# Reshaping a nanobody interface with PqqD

The target is bacterial coenzyme PQQ synthesis protein D (PqqD).

Target sequence: MNLNQTVIFVETVFAQKVDGEMVLLDMESENYFGLDEVGTAIWQAMQEYGTLQEVFNALLEQYAVEEEVLKKDLSDFVDKLVESGLVEVKEN

Starting nanobody, numbered sequentially along the chain: QLQLVESGGGLVQAGGSLRLSCTASGSVIFMGWFRQGPGKEREFVAVIGVLDGDTYYVDSVKGRFTISRDNAKNTLYLQMNSLKSEDTAVYYCAAVGLLEPIALYWGKGTRVTVSS

Predicted complex (target, then binder):
């Protein structure tokens, strides 16, 4: 993961928030995924901001966490989404 | 377990219309339609989010098909207009259930045949 990258949402993934947690349905693979509260916050920030740098900055202001910990957690989350086929990443 | 019962399939001439229905036995988060044509893999058709009412359609049906829901009856509809021979398929109702375990559930399907 590179903070200059932008997340591209896969068009076949449909999302709905239930009780503060996001549930995702991948219409192409016919799989579903649940995100916890932190994962939901990251997902929503990616919808609102353009680059992963902007997402990182927004989350760093929201959470009392060290920069290196947040960077690793964000990287791990995005990498899992890419591996699961729920998003793609694009260089800017 | 969540049960989904479809109805409304049949034989129709090209250019005609059909309305499919699907009733769910329990609480759902998403409901949608998939279809499987002869010799083809099952493909997505349309989905509706139960809480927000947002809809999404595959491009090949946009403007011809309308997905909707009657919340009081827990029933999903697919209005299919301007039917084409390539719409011939078994149509499956699908839903993501709200109660644990959260899972994707499928109906048995209803057959739609569009004759030219």
């Amino acid at each position: 993961m590179n903070l200059n990258q932008t997340v591209i949402f896969v068009e076949t993934v449909f999302a709905q928030k239930v009780d503060g947690e996001m549930v995702l349905l991948d219409m192409e693979s016919e799989n579903y995924f649940g995100l916890d509260e932190v994962g939901t916050a990251i997902w929503q920030a990616m919808q609102e901001y353009g680059t992963l740098q902007e997402v990182f900055n927004a989350l760093l202001e929201q959470y009392a966490v060290e920069e290196e910990v947040l960077k690793k957690d964000l990287s791990d989350f995005v990498d899992k989404l890419v591996e699961s086929g729920l998003v793609e990443v694009k260089e800017n | 377990q969540l049960q989904l019962v479809e109805s409304g399939g049949g034989l129709v001439q090209a250019g005609g219309s059909l309305r499919l229905s699907c009733t769910a036995s329990g609480s759902v988060i998403f409901m949608g339609w998939f279809r499987q044509g002869p010799g083809k893999e099952r493909e997505f058709v349309a989905v509706i989010g139960v809480l927000d009412g947002d809809t999404y359609y595959v491009d090949s049906v946009k403007g011809r098909f309308t997905i909707s829901r009657d919340n009081a009856k827990n029933t999903l509809y697919l209005q299919m207009n301007s039917l084409k021979s390539e719409d011939t398929a078994v149509y499956y109702c699908a839903a993501v259930g709200l109660l644990e375990p959260i899972a994707l559930y499928w109906g048995k399907g209803t057959r739609v045949t569009v004759s030219s």

All structures and binding outcomes here are computed predictions, not measurements.

## Around the target's F14, Q16 and Y32

The first mutant, I48→W, leaves the modelled interaction about as strong as before. Isoleucine and tryptophan alike only graze the target's F14, and a new contact between the binder's L51 and the target's V18 brings no clear benefit. The starting design remains the reference, the best design so far, on which each mutant is built.

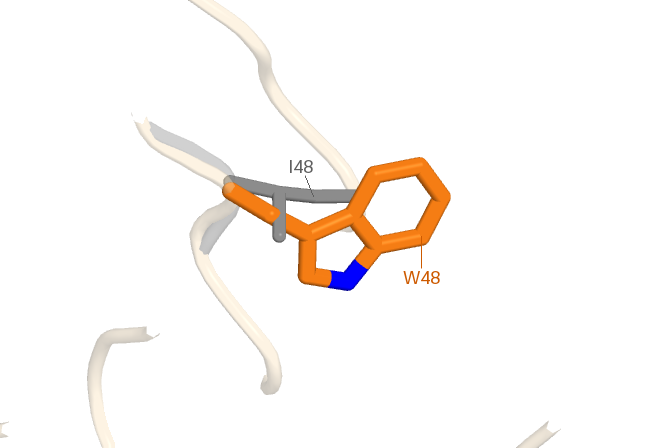
The I48→W site, with the old side chain gray and the new one orange; target residues, blue in close-ups, are too distant to be drawn. These views use one predicted model apiece and draw its polar contacts as dashes; the text goes by what most predictions agree on, which may be fewer bonds.

With D52→S/D54→N/I102→L/A103→S, the modelled interaction gets much weaker. In the reference, the binder's D52 hydrogen-bonds to the target's Q16, D54 rests against its F14, and I102 lies on its Y32, adding a backbone hydrogen bond; A103 just brushes that tyrosine. The mutant cannot be placed reliably, so the contacts do not explain why these mostly mild edits cost so much.

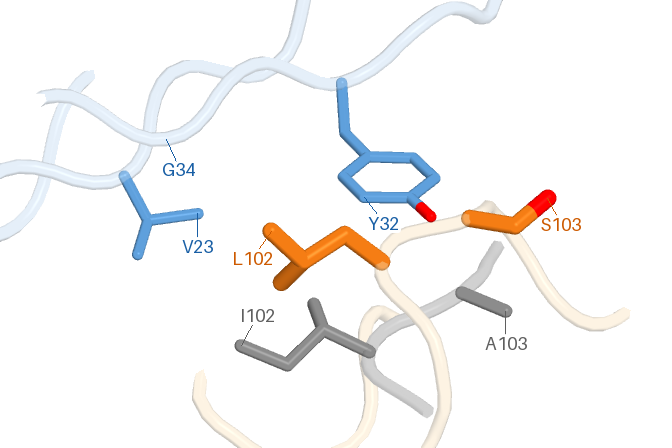
I102→L and A103→S, overlaid on the reference pose, with the target's V23, Y32 and G34.

I29→T/F30→Q/G49→E weakens the modelled interaction sharply, leaving no dependable pose. The binder's F30 normally covers the target's F14, A15, Q16, V23 and L25, while I29 meets its Q16 and V18. Polar replacements probably suit this largely hydrophobic patch poorly. Glutamate also adds a charge where G49 skims the target's F14 and Q16.

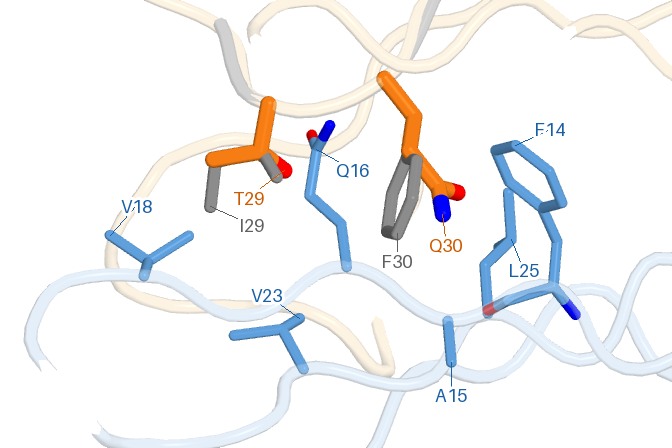
F30→Q and I29→T, superimposed on the reference pose, with the target's F14, A15, Q16, V18, V23 and L25.

For I29→T/F30→Q/L51→Y, the modelled interaction is again far weaker and the placement uncertain. This mutant keeps the binder's G49 and instead alters L51, which leans on the target's Q16. Suspicion falls on the two edits shared with the previous mutant, although neither mutant separates them.

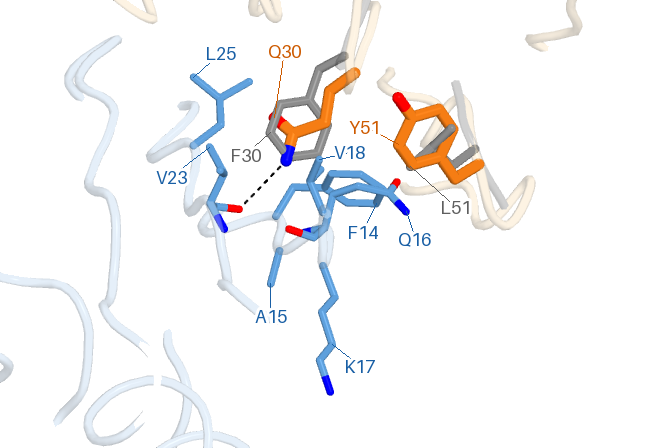
F30→Q and L51→Y beside the target's F14 to V18 stretch, V23 and L25.

V47→T/V50→L/Y56→N makes the modelled interaction much weaker. In the reference, V47 sits against the target's F14 and M27, Y56 also covers that methionine, and V50 makes a backbone hydrogen bond with the target's Q16. Threonine and asparagine may offer too little nonpolar surface, but there is no trustworthy pose in which to check.

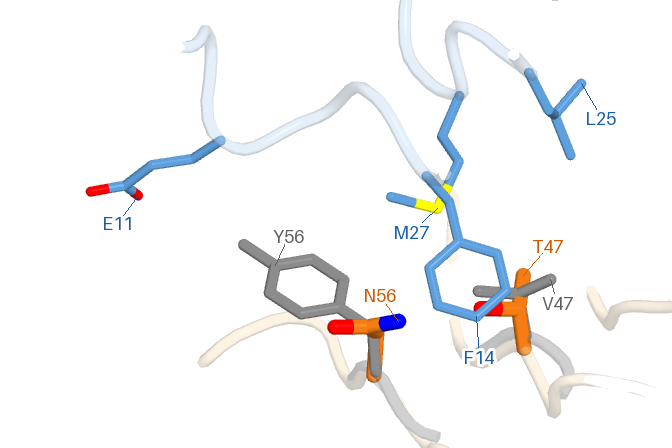
V47→T and Y56→N, laid onto the reference pose, with the target's E11, F14, L25 and M27.

The single edit D54→Y gives a weaker modelled interaction. The binder's aspartate lies against the target's F14, where a tyrosine might be expected to pair ring with ring. Instead the pose becomes uncertain, so perhaps this spot cannot accommodate the ring or depends on the aspartate for its local shape.

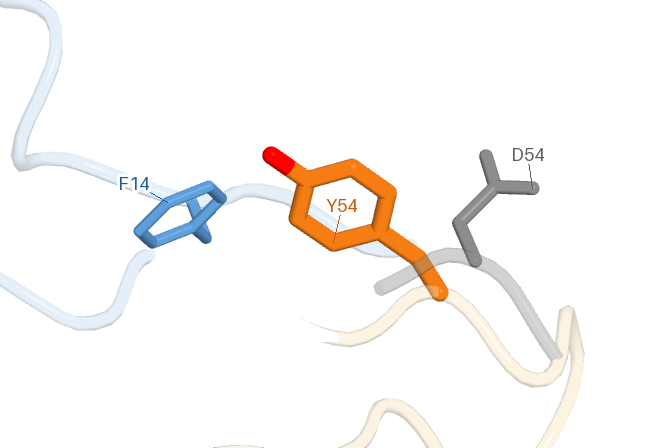
D54→Y next to the target's F14.

Under V47→A/L51→I/A103→V/L104→I, the modelled interaction weakens greatly, and no convincing arrangement emerges. Alanine trims the side chain that meets the target's F14 and M27. The other edits add branching near the binder's backbone, at 51 beside the target's Q16, at 103 near its Y32, and at 104 against its E30 and Y32. All stay nonpolar, which suggests that shape matters as well as hydrophobicity.

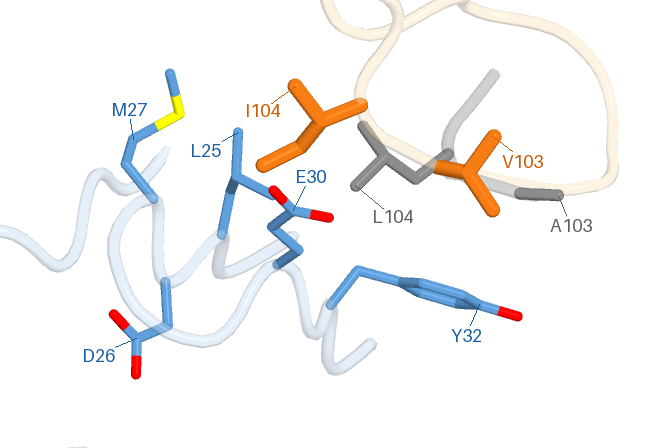
L104→I and A103→V with the target's L25, D26, M27, E30 and Y32.

F30→S/V47→I/I102→V also yields a far weaker modelled interaction, with the new contacts unresolved. Serine cannot span the target patch from F14 to L25 as phenylalanine does, making it the likeliest cause. The subtler edits at 47, against the target's F14 and M27, and at 102, against its Y32, may contribute.

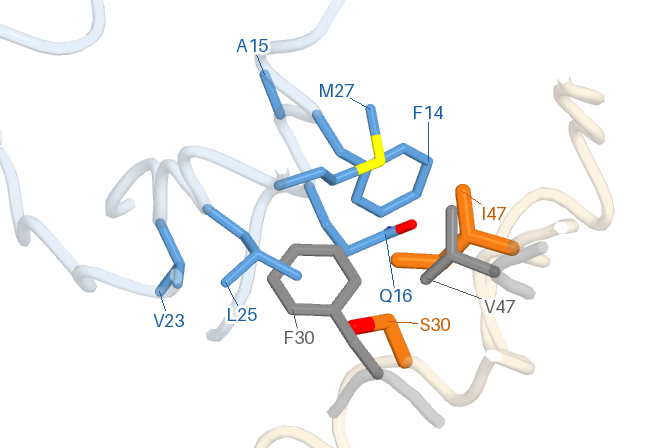
F30→S and V47→I among the target's F14, A15, Q16, V23, L25 and M27.

## The flanks, from the target's T12 to E21

With Y56→M/V96→L/E100→R/I102→L, the modelled interaction gets stronger. Where the binder's Y56 lay on the target's M27, the flexible M56 settles on its T12 and F14. V96 hardly reached the target's L25, whereas the longer L96 meets its Y32. E100 had no lasting partner, but R100 forms a salt bridge with the target's acidic E21. L102 keeps contact with the target's Y32 and adds its V23, giving up the backbone hydrogen bond, while the binder's L104 leaves the target's E30.

Better nonpolar coverage and a complementary charge plausibly outweigh the losses, though no single edit can take the credit. This mutant becomes the reference.

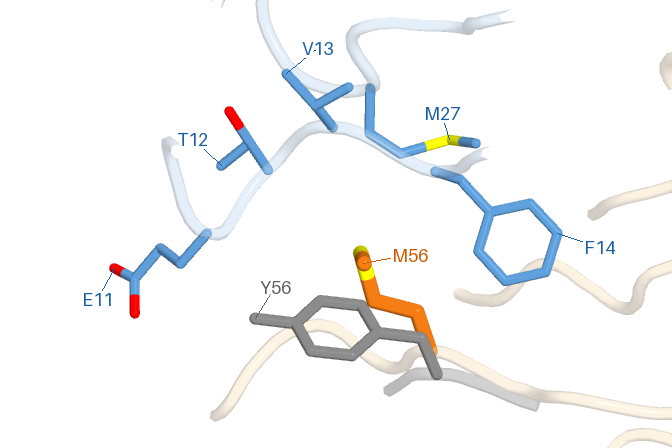
Y56→M with the target's E11, T12, V13, F14 and M27.

D52→S/M56→Y/A103→S weakens the modelled interaction. S52 keeps the hydrogen bond to the target's Q16 and adds a backbone one. The restored Y56 leaves the target's T12, lies on its F14 and M27, and bonds to the backbone of its E11. S103, like alanine, only skims the target's Y32. Elsewhere, the binder's I29 trades packing against the target's Q16 for a backbone hydrogen bond, and L102 gains such a bond to the target's Y32.

The lost packing may matter more than the added hydrogen bonds, which must compete with water. The reference keeps M56.

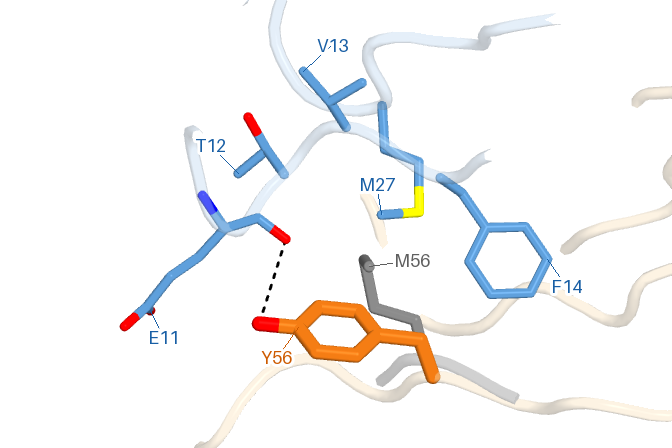
M56→Y beside the target's E11 to F14 stretch and M27.

After L99→G, the modelled interaction is essentially unchanged. Neither residue holds a persistent contact with the target, so this side chain seems dispensable at the interface. The edit is not carried forward.

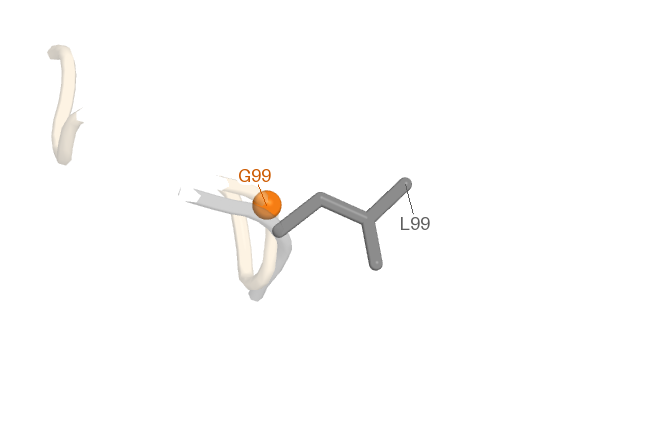
The L99→G site, with no target residue near enough to be drawn.

## The target's strands, from F14 to Y32

V47→P/G49→N/V50→A strengthens the modelled interaction. Proline preserves valine's contacts with the target's F14 and M27. Where glycine barely reached, N49 lies against the target's F14 and hydrogen-bonds to its Q16. V50 by now only grazes that glutamine, and A50 makes no steady contact. The binder's F44 gains the target's T12 and L104 regains its E30, while D52 loses its bond to the target's Q16.

A neutral amide is a natural partner for glutamine, but the gain could also come from a small resettling of the interface. All three edits enter the reference.

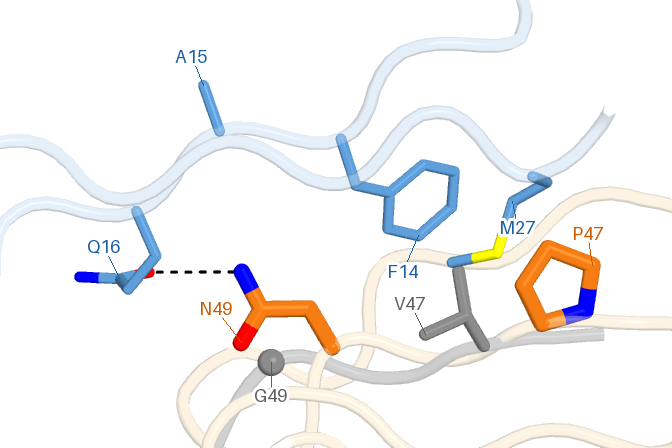
V47→P and G49→N with the target's F14, A15, Q16 and M27.

F30→Q, now on its own, makes the modelled interaction much weaker. The reference's phenylalanine rests on the target's F14, A15, Q16 and L25; with glutamine, the binder finds no reliable pose. This isolates position 30 and supports the idea that the patch needs a broad nonpolar side chain.

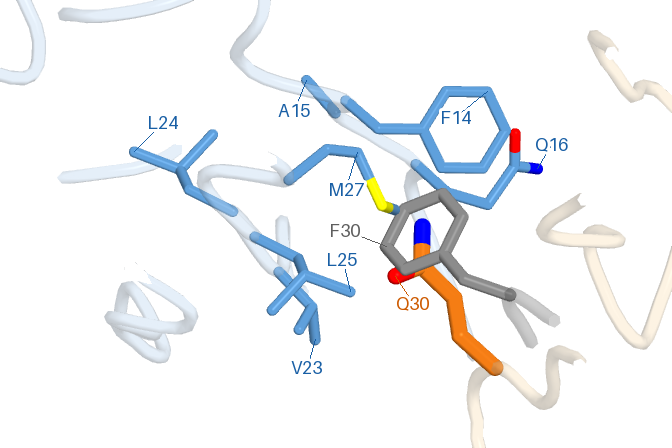
F30→Q facing the target's F14 to Q16, V23 to L25, and M27.

The mutant F30→T/L51→Q/D54→L/T55→F has a far weaker modelled interaction and no settled placement. It removes the same ring and puts a polar residue where L51 meets the target's Q16. Hydrophobic residues at 54 and 55, positions that now barely reach the target's F14, do not compensate. Losing the binder's F30 may be explanation enough.

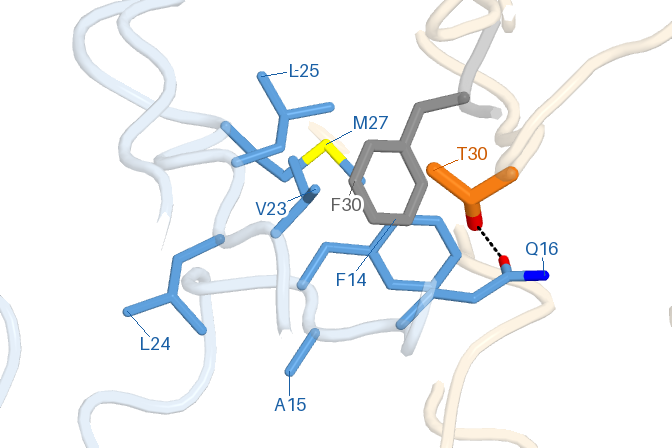
F30→T with the target's F14, A15, Q16, V23, L24, L25 and M27.

With L96→F, the modelled interaction weakens sharply. Leucine fits against the target's Y32, but phenylalanine leaves the pose undetermined. Valine was tolerated here in the starting design, so the likely problem is a ring too bulky or rigid for the space.

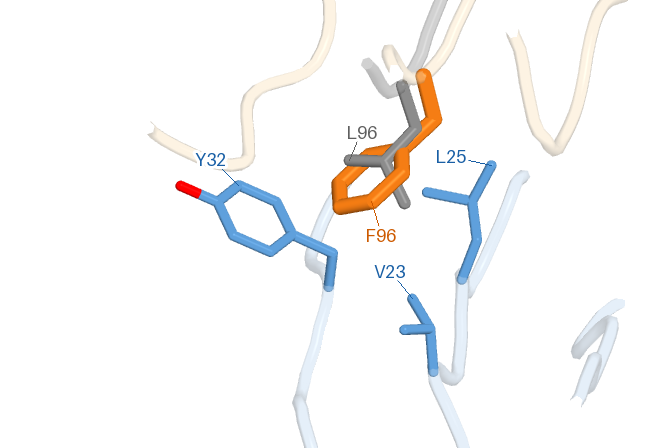
L96→F near the target's V23, L25 and Y32.

I29→S/D54→G/T55→D leaves the modelled interaction much weaker and the binding geometry unclear. The reference's I29 spans the target's Q16, V18 and V23, which a small polar serine is unlikely to cover. Positions 54 and 55 only brush the target's F14, although glycine and a shifted charge could disturb the binder's loop.

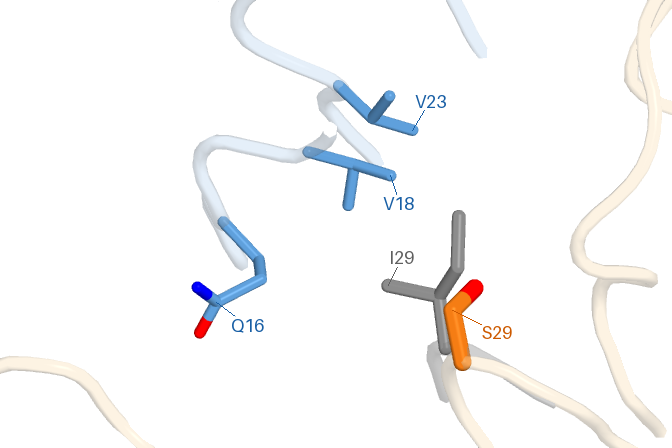
I29→S, overlaid on the reference pose, with the target's Q16, V18 and V23.

For I48→V/L98→N/R100→G/L102→N, the modelled interaction is far weaker, with no credible pose. Asparagines replace the leucines covering the target's V18 (from 98) and its V23 and Y32 (from 102), and glycine cannot form arginine's salt bridge to the target's E21. These losses probably matter more than shortening I48, which scarcely meets the target's F14.

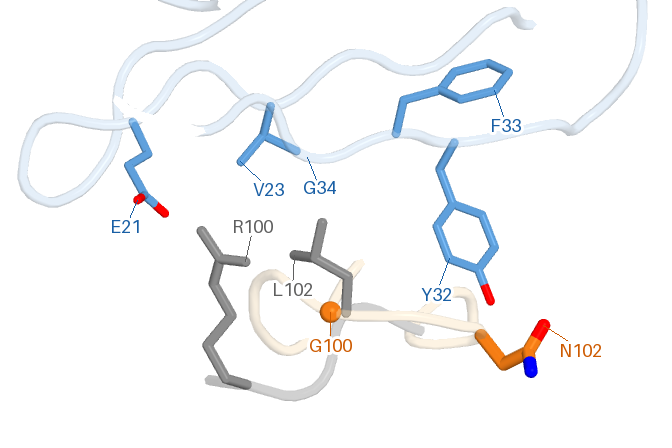
L102→N and R100→G, superimposed on the reference pose, with the target's E21, V23, Y32, F33 and G34.

L51→F makes the modelled interaction stronger. Leucine lay against the target's Q16 alone; phenylalanine keeps that contact and extends to its V18. The binder's N49 stops packing against the target's F14, but the wider nonpolar cover apparently more than makes up for it. The edit is kept.

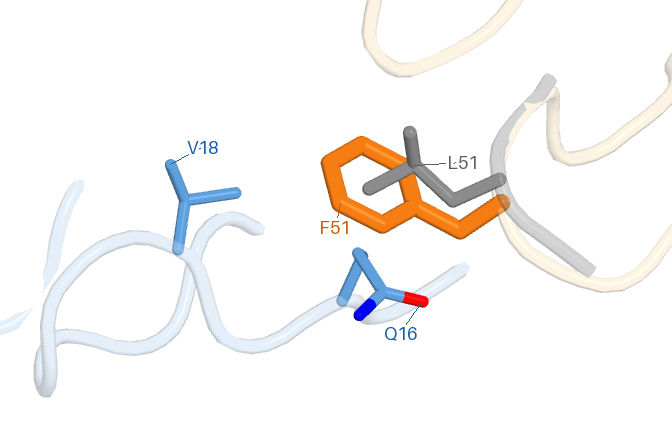
L51→F with the target's Q16 and V18.

## What PqqD wants from a binder

The best design carries V47→P/G49→N/V50→A/L51→F/Y56→M/V96→L/E100→R/I102→L, and its modelled interaction is much stronger than that of the starting nanobody.

Final sequence: QLQLVESGGGLVQAGGSLRLSCTASGSVIFMGWFRQGPGKEREFVAPINAFDGDTMYVDSVKGRFTISRDNAKNTLYLQMNSLKSEDTAVYYCAALGLLRPLALYWGKGTRVTVSS

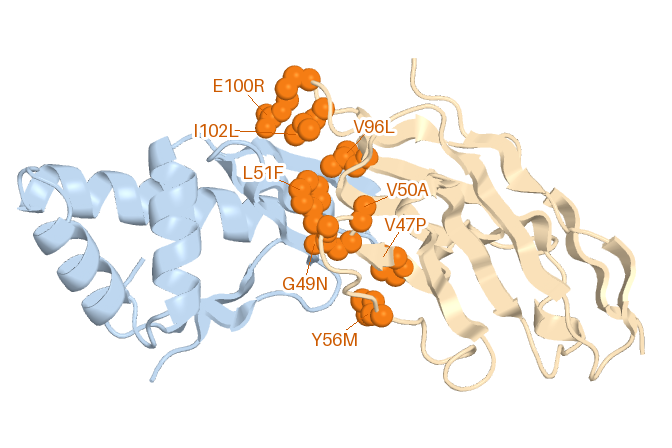
The final complex, with the target pale blue, the binder pale orange and the side chains that differ from the start as orange spheres.

The predictions favor nonpolar cover over the target's strands. The clearest requirement is the binder's F30, on the target's F14, A15, Q16 and L25. Nearby, the binder's I29, F51 and L98 gather around the target's V18, with F51 the only gain traced to a single edit. Leucines at binder positions 96, 102 and 104 surround the target's Y32, while the binder's F44, P47 and M56 cover the target's T12, F14 and M27.

The favored polar contacts are selective. The binder's N49 hydrogen-bonds to the target's Q16, and its R42, never edited, pairs with the target's E30, alongside the binder's F34 and W106. R100 arrives with an improvement, but its salt bridge to the target's E21 is not among the final design's steady contacts.

The predictions disfavor polar replacements for the binder's F30, phenylalanine at 96 and tyrosine at 54. Less certainly, since those edits come in groups, they also disfavor polar residues at 29, 98 and 102, and trading packing for extra hydrogen bonds. A nearby aromatic residue on the target is not reason enough to add a ring: the predicted gains come with side chains that appear to fit the space and extend existing contacts.